A glutamate exposed on a helix marked this site on the addiction module killer protein from Bdellovibrionota, with other acidic residues nearby and a hydrophobic patch alongside. A 92-residue minibinder met this surface with its first two helices. All structures and binding outcomes here were computer predictions, not measurements.

Target sequence: MSSKDTFTAEVPKEIKEDSCYNDWEENLDGSLLPKVVAAREKIASDGVITSAKDLGEGLYEKKWNSGLRLYFAVVIESDGNKTLLLLGSGKGRDQDKAIQQSRDNLKNYSVFNDSIVKKD

Starting binder, the first lead: SLFDSDSDDSVIAKSRNVTNALKAFMKRQRAQGKEIPSAAHKYFRLLKLAVLTRENGGEVDMAAARQHLSDAIEEPSLAEGRGDIIAAAARN

Modelled complex:
Amino acid sequence: MSSKDTFTAEVPKEIKEDSCYNDWEENLDGSLLPKVVAAREKIASDGVITSAKDLGEGLYEKKWNSGLRLYFAVVIESDGNKTLLLLGSGKGRDQDKAIQQSRDNLKNYSVFNDSIVKKD
Amino acid sequence: SLFDSDSDDSVIAKSRNVTNALKAFMKRQRAQGKEIPSAAHKYFRLLKLAVLTRENGGEVDMAAARQHLSDAIEEPSLAEGRGDIIAAAARN
Repeated sequence: MSSKDTFTAEVPKEIKEDSCYNDWEENLDGSLLPKVVAAREKIASDGVITSAKDLGEGLYEKKWNSGLRLYFAVVIESDGNKTLLLLGSGKGRDQDKAIQQSRDNLKNYSVFNDSIVKKD
Repeated sequence: SLFDSDSDDSVIAKSRNVTNALKAFMKRQRAQGKEIPSAAHKYFRLLKLAVLTRENGGEVDMAAARQHLSDAIEEPSLAEGRGDIIAAAARN
């Protein structure tokens, strides 16, 4: 069931953080921070994000079993290089509000809108 | 690192103190409308992880923890907070 809607995404290993992500990470519950750090380490080492969901328009979501969600996109820097942009929802837990805030924040970036490569 | 002679417990205590100093620094920067250097978020994350892992009974990579403390103290972009960071790292 859940595997039909999720995939392992191949992403750039270089991470960039939106300011909203930084606010979110700083205020994470102590039991949740290790999960986020593990995901960041896997991106840096392997260039992948597991359990990803395509939300359309270049926005993606990783969801943990705990209900924690990380929003991300691939963006194109001024030099043409792709980086992985981490996004966050601030302090709220409303999924719809978090998605809309992420879309609003993405307006500040050049989003790579082609499908990211799915790794099976 | 600067903390090679510290006990593991001392490193964790100093990491907690520095995370608190970094939190206060970030709060001051926001209150003044100043941009927060990315290094503040980086070292807050890394040092907080070591503290939380130890508090939950997990195994901490102590060599990395010592290095992160040293790096935070020496980080050029954190100059406005360095006095407080150094003071925090000196307390046990």

## Candidate 1

Binder histidine 41 to arginine was paired with leucine 52 to phenylalanine. His41 had rested on target Asn22, and Leu52 on target Gly30 and Leu33. Predicted affinity came out behind the current lead. Arg41 added a salt bridge to target Glu26, but binder Arg30 lost its bridge to target Asp23. Phe52 traded target Leu33 for Ser31, possibly weakening hydrophobic packing.

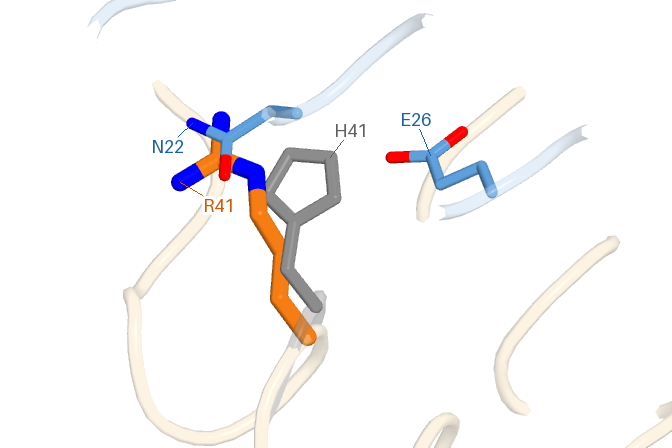
Histidine 41 to arginine near target Asn22 and Glu26, with the old side chain gray, the new orange and the target blue. Dashes in these pictures mark polar contacts in a single prediction; the text counts only contacts that most of the models share.

## Candidate 2

The mutations were arginine 30 to methionine and phenylalanine 44 to alanine. Arg30 had bridged target Asp23 and Glu26, and Phe44 had leaned on Glu26. With both made, the binder was expected to bind worse. Neither replacement held a contact, and binder Met26 also left target Glu26, probably leaving that glutamate poorly supported.

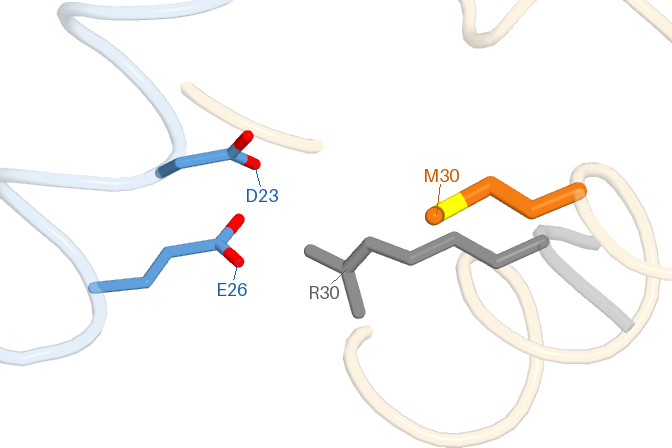
Arginine 30 to methionine, with target Asp23 and Glu26.

## Candidate 3

Lysine 23 to tryptophan accompanied leucine 49 to aspartate. Lys23 had hydrogen-bonded to target Asn27, while Leu49 had covered target Pro34 and Val37. What followed was a large predicted impairment. No reliable pose emerged; a carboxylate against hydrophobic residues was a plausible cause.

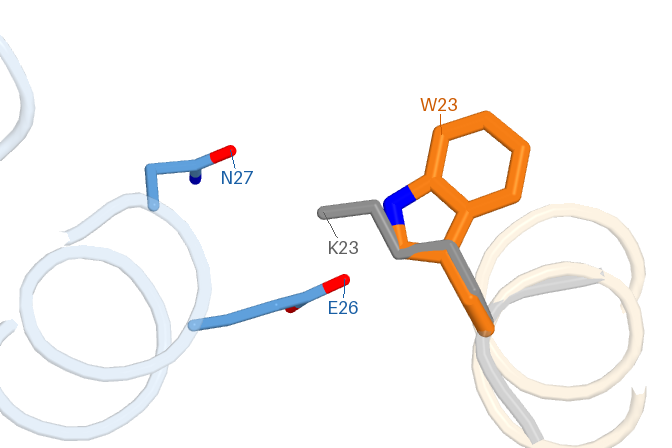
Lysine 23 to tryptophan, overlaid on the earlier pose beside target Glu26 and Asn27.

## Candidate 4

Lysine 23 to leucine and arginine 30 to isoleucine replaced the partners of target Asn27, Asp23 and Glu26. This binder greatly underperformed the current lead in the prediction. Its placement was uncertain, perhaps because aliphatic side chains could supply neither hydrogen bonds nor salt bridges.

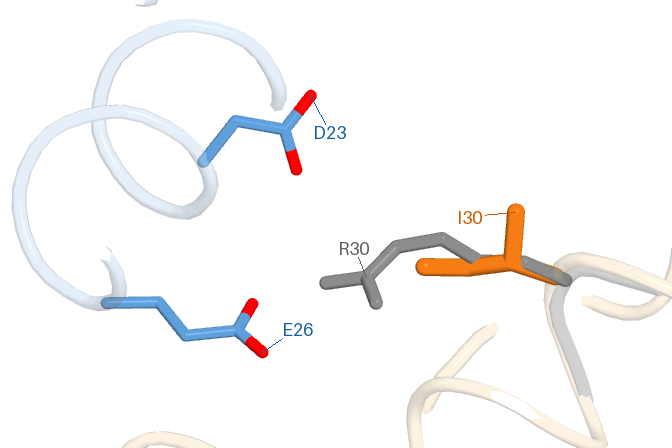
Arginine 30 to isoleucine, overlaid on the earlier pose beside target Asp23 and Glu26.

## Candidate 5

Histidine 41 to asparagine and lysine 48 to valine altered residues lying against target Asn22 and Leu33, respectively. The pair sharply lowered computed affinity. No dependable pose remained, and the shorter side chains may have lacked reach.

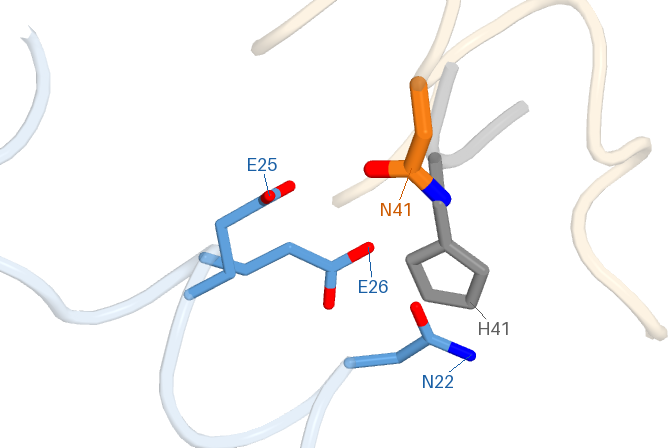
Histidine 41 to asparagine, with target Asn22, Glu25 and Glu26.

## Candidate 6

Histidine 41 to arginine came with phenylalanine 44 to histidine, at the contacts with target Asn22 and Glu26. Modelled affinity fell far behind the current lead. Arg41 kept Asn22, but His44 only grazed Glu26, and binder Arg30 lost target Asp23. Both losses probably mattered.

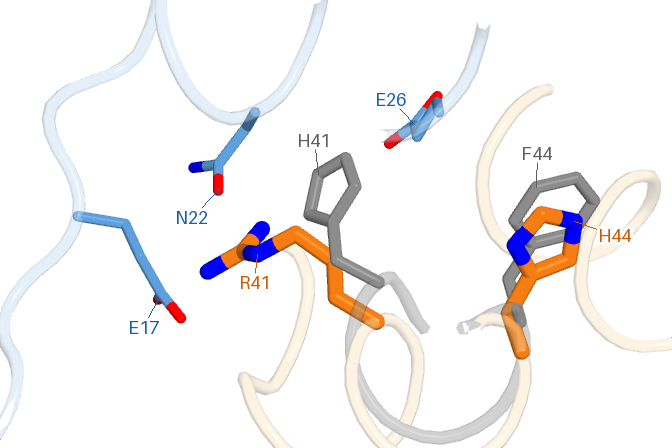
Histidine 41 to arginine and phenylalanine 44 to histidine, with target Glu17, Asn22 and Glu26.

## Candidate 7

Histidine 41 to arginine, against target Asn22, was combined with aspartate 84 to glutamate, a fourth-helix position without steady target contact. Together they were predicted to make binding much worse. Arg41 hydrogen-bonded to Asn22, Glu84 remained unengaged, and binder Arg30 again lost target Asp23. These contacts hardly explained so large a drop.

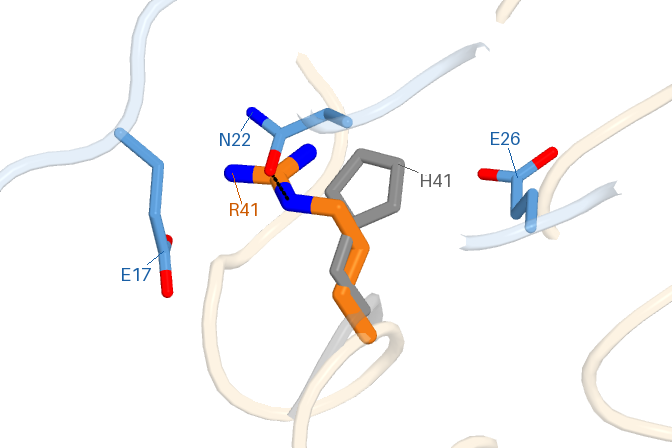
Histidine 41 to arginine, with target Glu17, Asn22 and Glu26.

## Candidate 8

Lysine 23 to glutamate, at the bond to target Asn27, joined arginine 45 to lysine. Arg45 had bridged target Glu25 and packed against Val37 and Arg40, despite the latter's like charge. Severe impairment of predicted binding followed, with no trustworthy pose. Glu23 may have been repelled by the acidic surface, and lysine may have substituted poorly for arginine's broad guanidinium group.

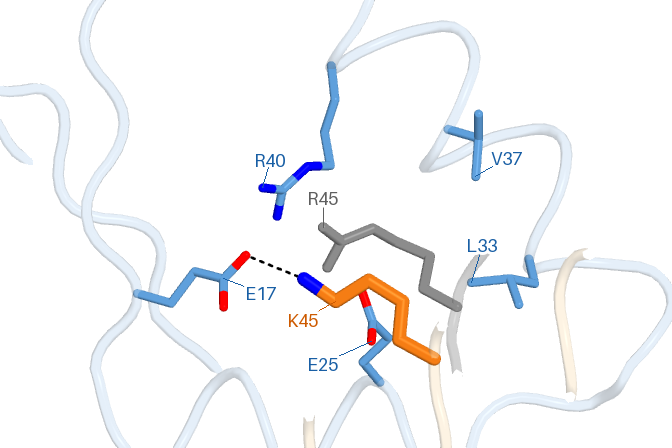
Arginine 45 to lysine, with target Glu25, Val37 and Arg40.

## Candidate 9

Methionine 26 to tyrosine and arginine 45 to glutamine changed residues touching target Glu26 and Glu25, respectively. The modelled binder badly underperformed the current lead and could not be placed confidently. Neutral glutamine could not preserve the Glu25 salt bridge, though tyrosine's bulk may also have interfered.

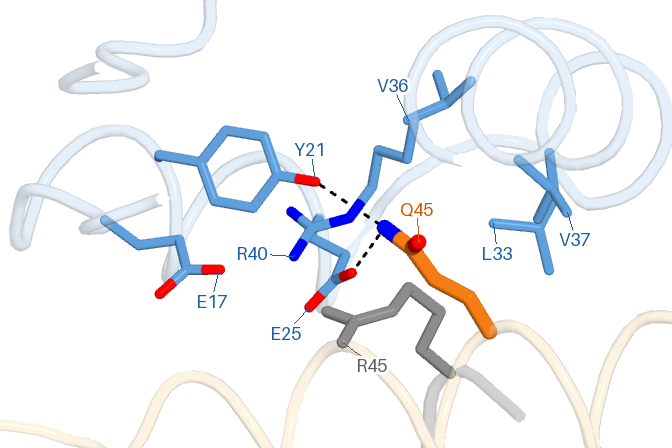
Arginine 45 to glutamine, with target Glu25, Val37 and Arg40.

## Candidate 10

Lysine 23 to leucine and histidine 41 to asparagine revisited the contacts with target Asn27 and Asn22. They lowered predicted affinity steeply. Leu23 settled on target Glu26, Asn41 kept Asn22, and binder Arg45 gained a bridge to target Glu17. These apparently did not make up for the original side chains.

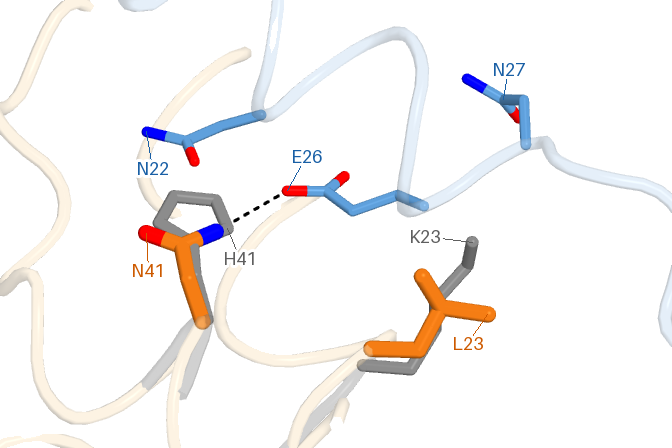
Histidine 41 to asparagine and lysine 23 to leucine, with target Asn22, Glu26 and Asn27.

## Candidate 11

Histidine 41 to asparagine was tried with phenylalanine 44 to arginine, replacing residues resting on target Asn22 and Glu26. Computed affinity trailed the current lead. Asn41 scarcely reached Asn22, while binder Arg44 and Arg45 formed new bridges to target Glu25 and Glu17, respectively. Extra charge pairing seemed not to repay lost packing.

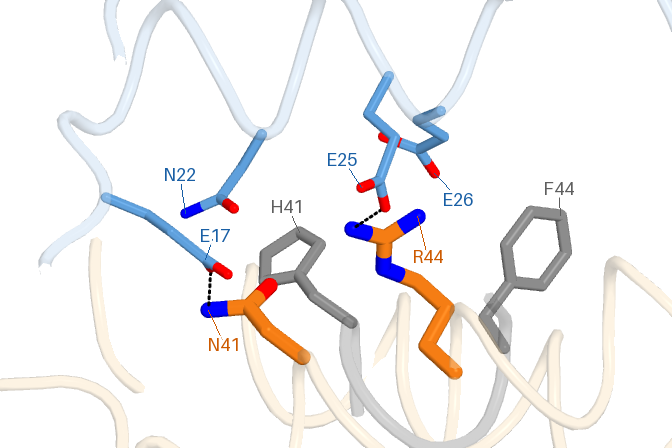
Histidine 41 to asparagine and phenylalanine 44 to arginine, with target Asn22, Glu25 and Glu26.

## Candidate 12

Arginine 30 to asparagine and arginine 45 to histidine replaced the partners of target Asp23, Glu26 and Glu25. With these, far poorer binding was expected. No convincing pose was found, plausibly because shorter, largely neutral residues could not sustain the salt bridges.

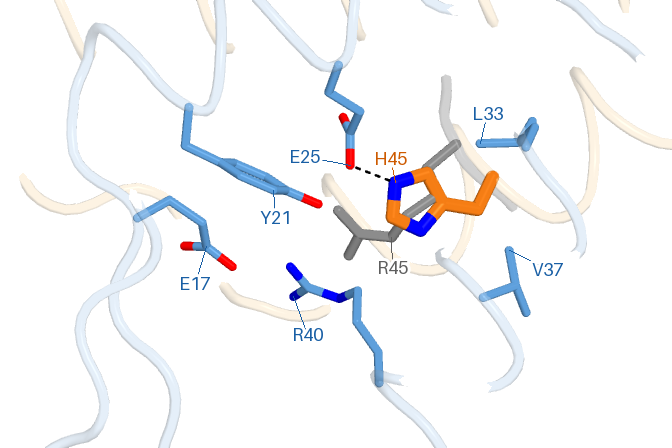
Arginine 45 to histidine, with target Glu25, Val37 and Arg40.

## Candidate 13

Arginine 30 to lysine went with leucine 49 to phenylalanine. The originals had bridged target Asp23 and Glu26 and covered target Pro34 and Val37. There was essentially no net effect on predicted binding, and the current lead stayed. All those contacts survived, suggesting that preserving charge and hydrophobicity sufficed here.

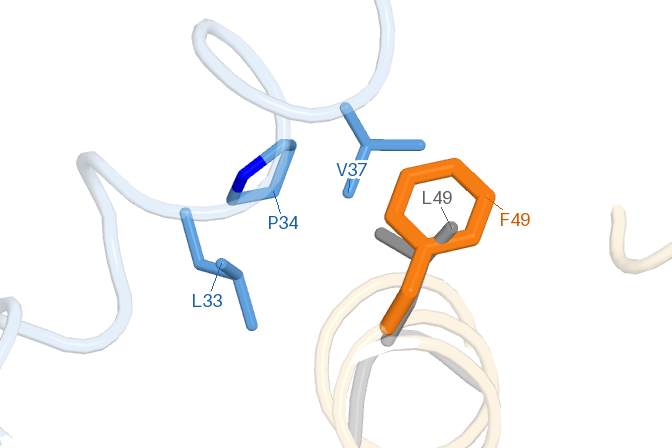
Leucine 49 to phenylalanine, with target Leu33, Pro34 and Val37.

## Candidate 14

Leucine 49 to alanine, over target Pro34 and Val37, was paired with alanine 63 to proline, a third-helix position without steady target contact. This binder far outperformed the current lead in the prediction, and both mutations were carried forward. Ala49 touched target Leu33 and Val37, binder Leu52 gained target Pro34, and Pro63 stayed unengaged. Alanine may have let the helix seat differently, but an indirect effect of proline could not be excluded.

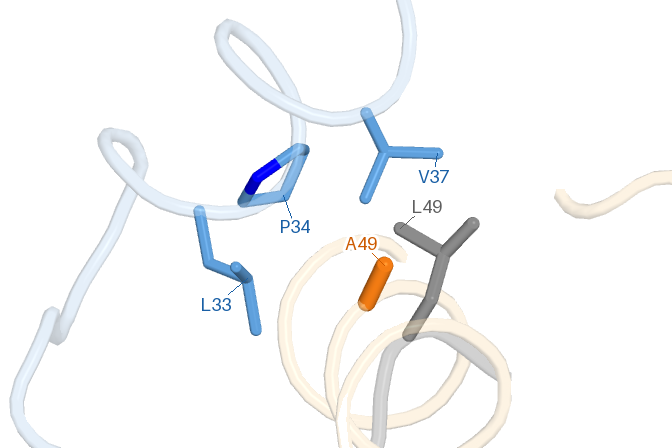
Leucine 49 to alanine, with target Leu33, Pro34 and Val37.

## Candidate 15

Histidine 41 to asparagine and alanine 49 to glutamine changed the new lead where it met target Asn22, Leu33 and Val37. They cut modelled affinity heavily and left no credible pose. A polar amide probably suited the hydrophobic patch poorly, although Asn41 had also featured in earlier setbacks.

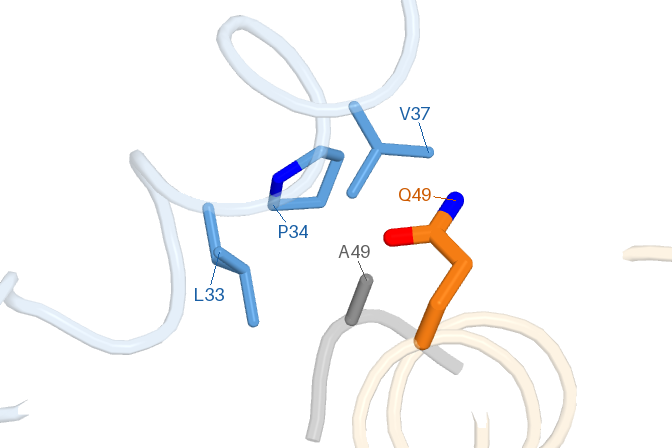
Alanine 49 to glutamine, with target Leu33, Pro34 and Val37.

## Candidate 16

Arginine 30 to tyrosine, at the bridges to target Asp23 and Glu26, accompanied alanine 49 to valine, against target Leu33 and Val37. Predicted affinity ended far below the current lead. Val49 picked up target Pro34 as binder Leu52 lost it, and Tyr30 held no contact. The missing positive charge was a likely contributor.

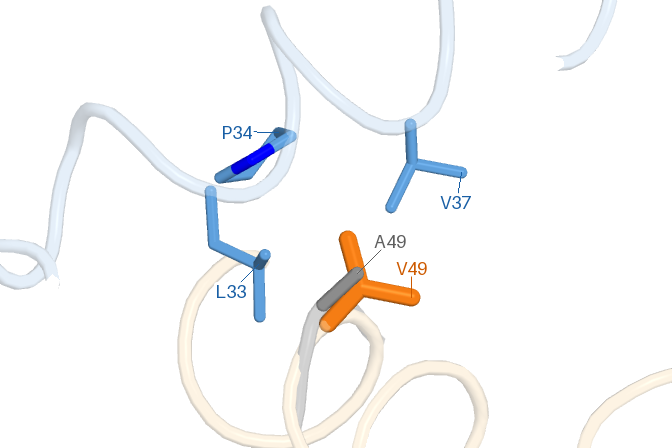
Alanine 49 to valine, with target Leu33, Pro34 and Val37.

## Candidate 17

Histidine 41 to lysine and phenylalanine 44 to lysine replaced residues lying on target Asn22 and Glu26. With both, the binder was predicted to bind less well. Lys41 merely brushed target Glu17 and Asn22. Lys44 bridged Glu26 and binder Arg45 bridged Glu17, but binder Lys23 and Met26 lost their contacts. Again, salt bridges seemed a poor exchange for packing.

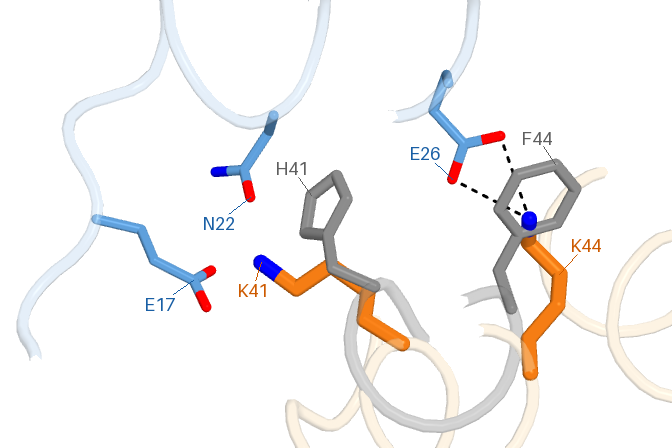
Histidine 41 to lysine and phenylalanine 44 to lysine, with target Glu17, Asn22 and Glu26.

## Candidate 18

Methionine 26 to alanine and lysine 48 to tyrosine altered the contacts with target Glu26 and Leu33. Marked impairment of computed binding followed. The pose shifted, neither replacement held the target, and binder Lys23 disengaged. The long, flexible originals had perhaps helped position the helices.

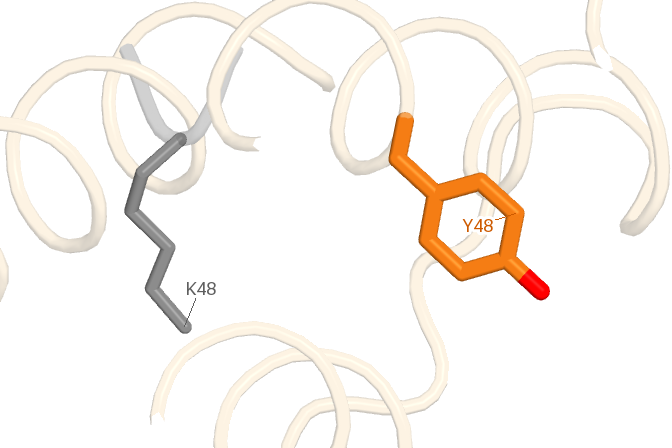
Lysine 48 to tyrosine, with the old binder overlaid on the new pose and no target residue near enough to draw.

## Candidate 19

Threonine 19 to valine, at a first-helix position without steady target contact, joined histidine 41 to arginine, against target Asn22. This binder outperformed the current lead in the prediction, and both mutations were kept. Arg41 retained Asn22 and bridged target Glu26, while binder Lys48 hydrogen-bonded to the backbone of target Glu26 and Leu28. Val19 made no steady contact, and binder Lys23 let go. Since Arg41 had accompanied three earlier declines, any benefit probably depended on the other mutations present.

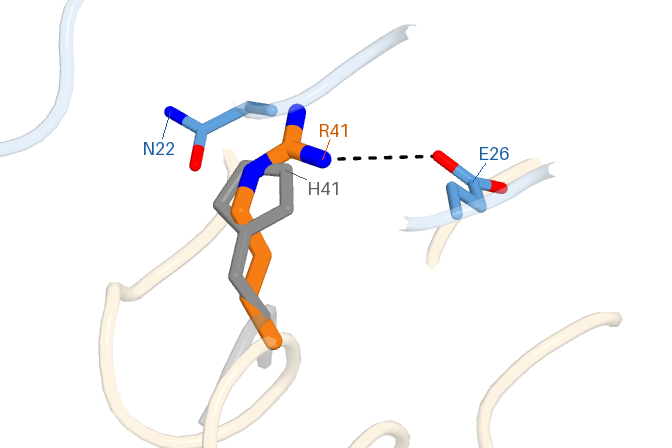
Histidine 41 to arginine, with target Asn22 and Glu26.

## What the target favored

Candidate 19 was the best overall, with a confidently modelled interface and far better predicted binding than the start. It carried Val19, Arg41, Ala49 and Pro63.

Final binder: SLFDSDSDDSVIAKSRNVVNALKAFMKRQRAQGKEIPSAARKYFRLLKAAVLTRENGGEVDMPAARQHLSDAIEEPSLAEGRGDIIAAAARN

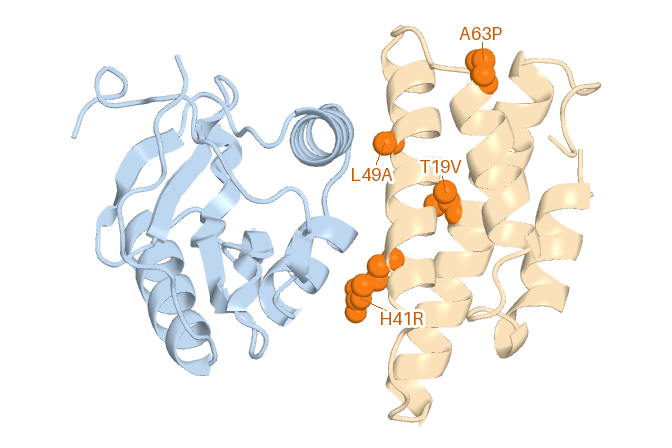
The final complex, with the target pale blue, the binder pale orange and mutated side chains as orange spheres.

The predictions favored surrounding target Glu26 with both charge and packing: binder Arg30 and Arg41 supplied salt bridges, Met26 and Phe44 lay against it, and Lys48 bonded to its backbone. Lysine also appeared tolerable at binder position 30. Arg45, paired with target Glu25, was never replaced without losing a reliable pose.

Over target Leu33, Pro34 and Val37, they favored nonpolar binder residues, best of all Ala49 beside Leu52, with Asn56 bonding to the backbone of target Gly30 nearby.

Mutations always came in pairs, so individual effects remained inferences. With that caveat, the predictions argued against neutralizing binder position 30, replacing Arg45, putting asparagine at 41 or a polar residue at 49, and trading the packing of Phe44 for another charge.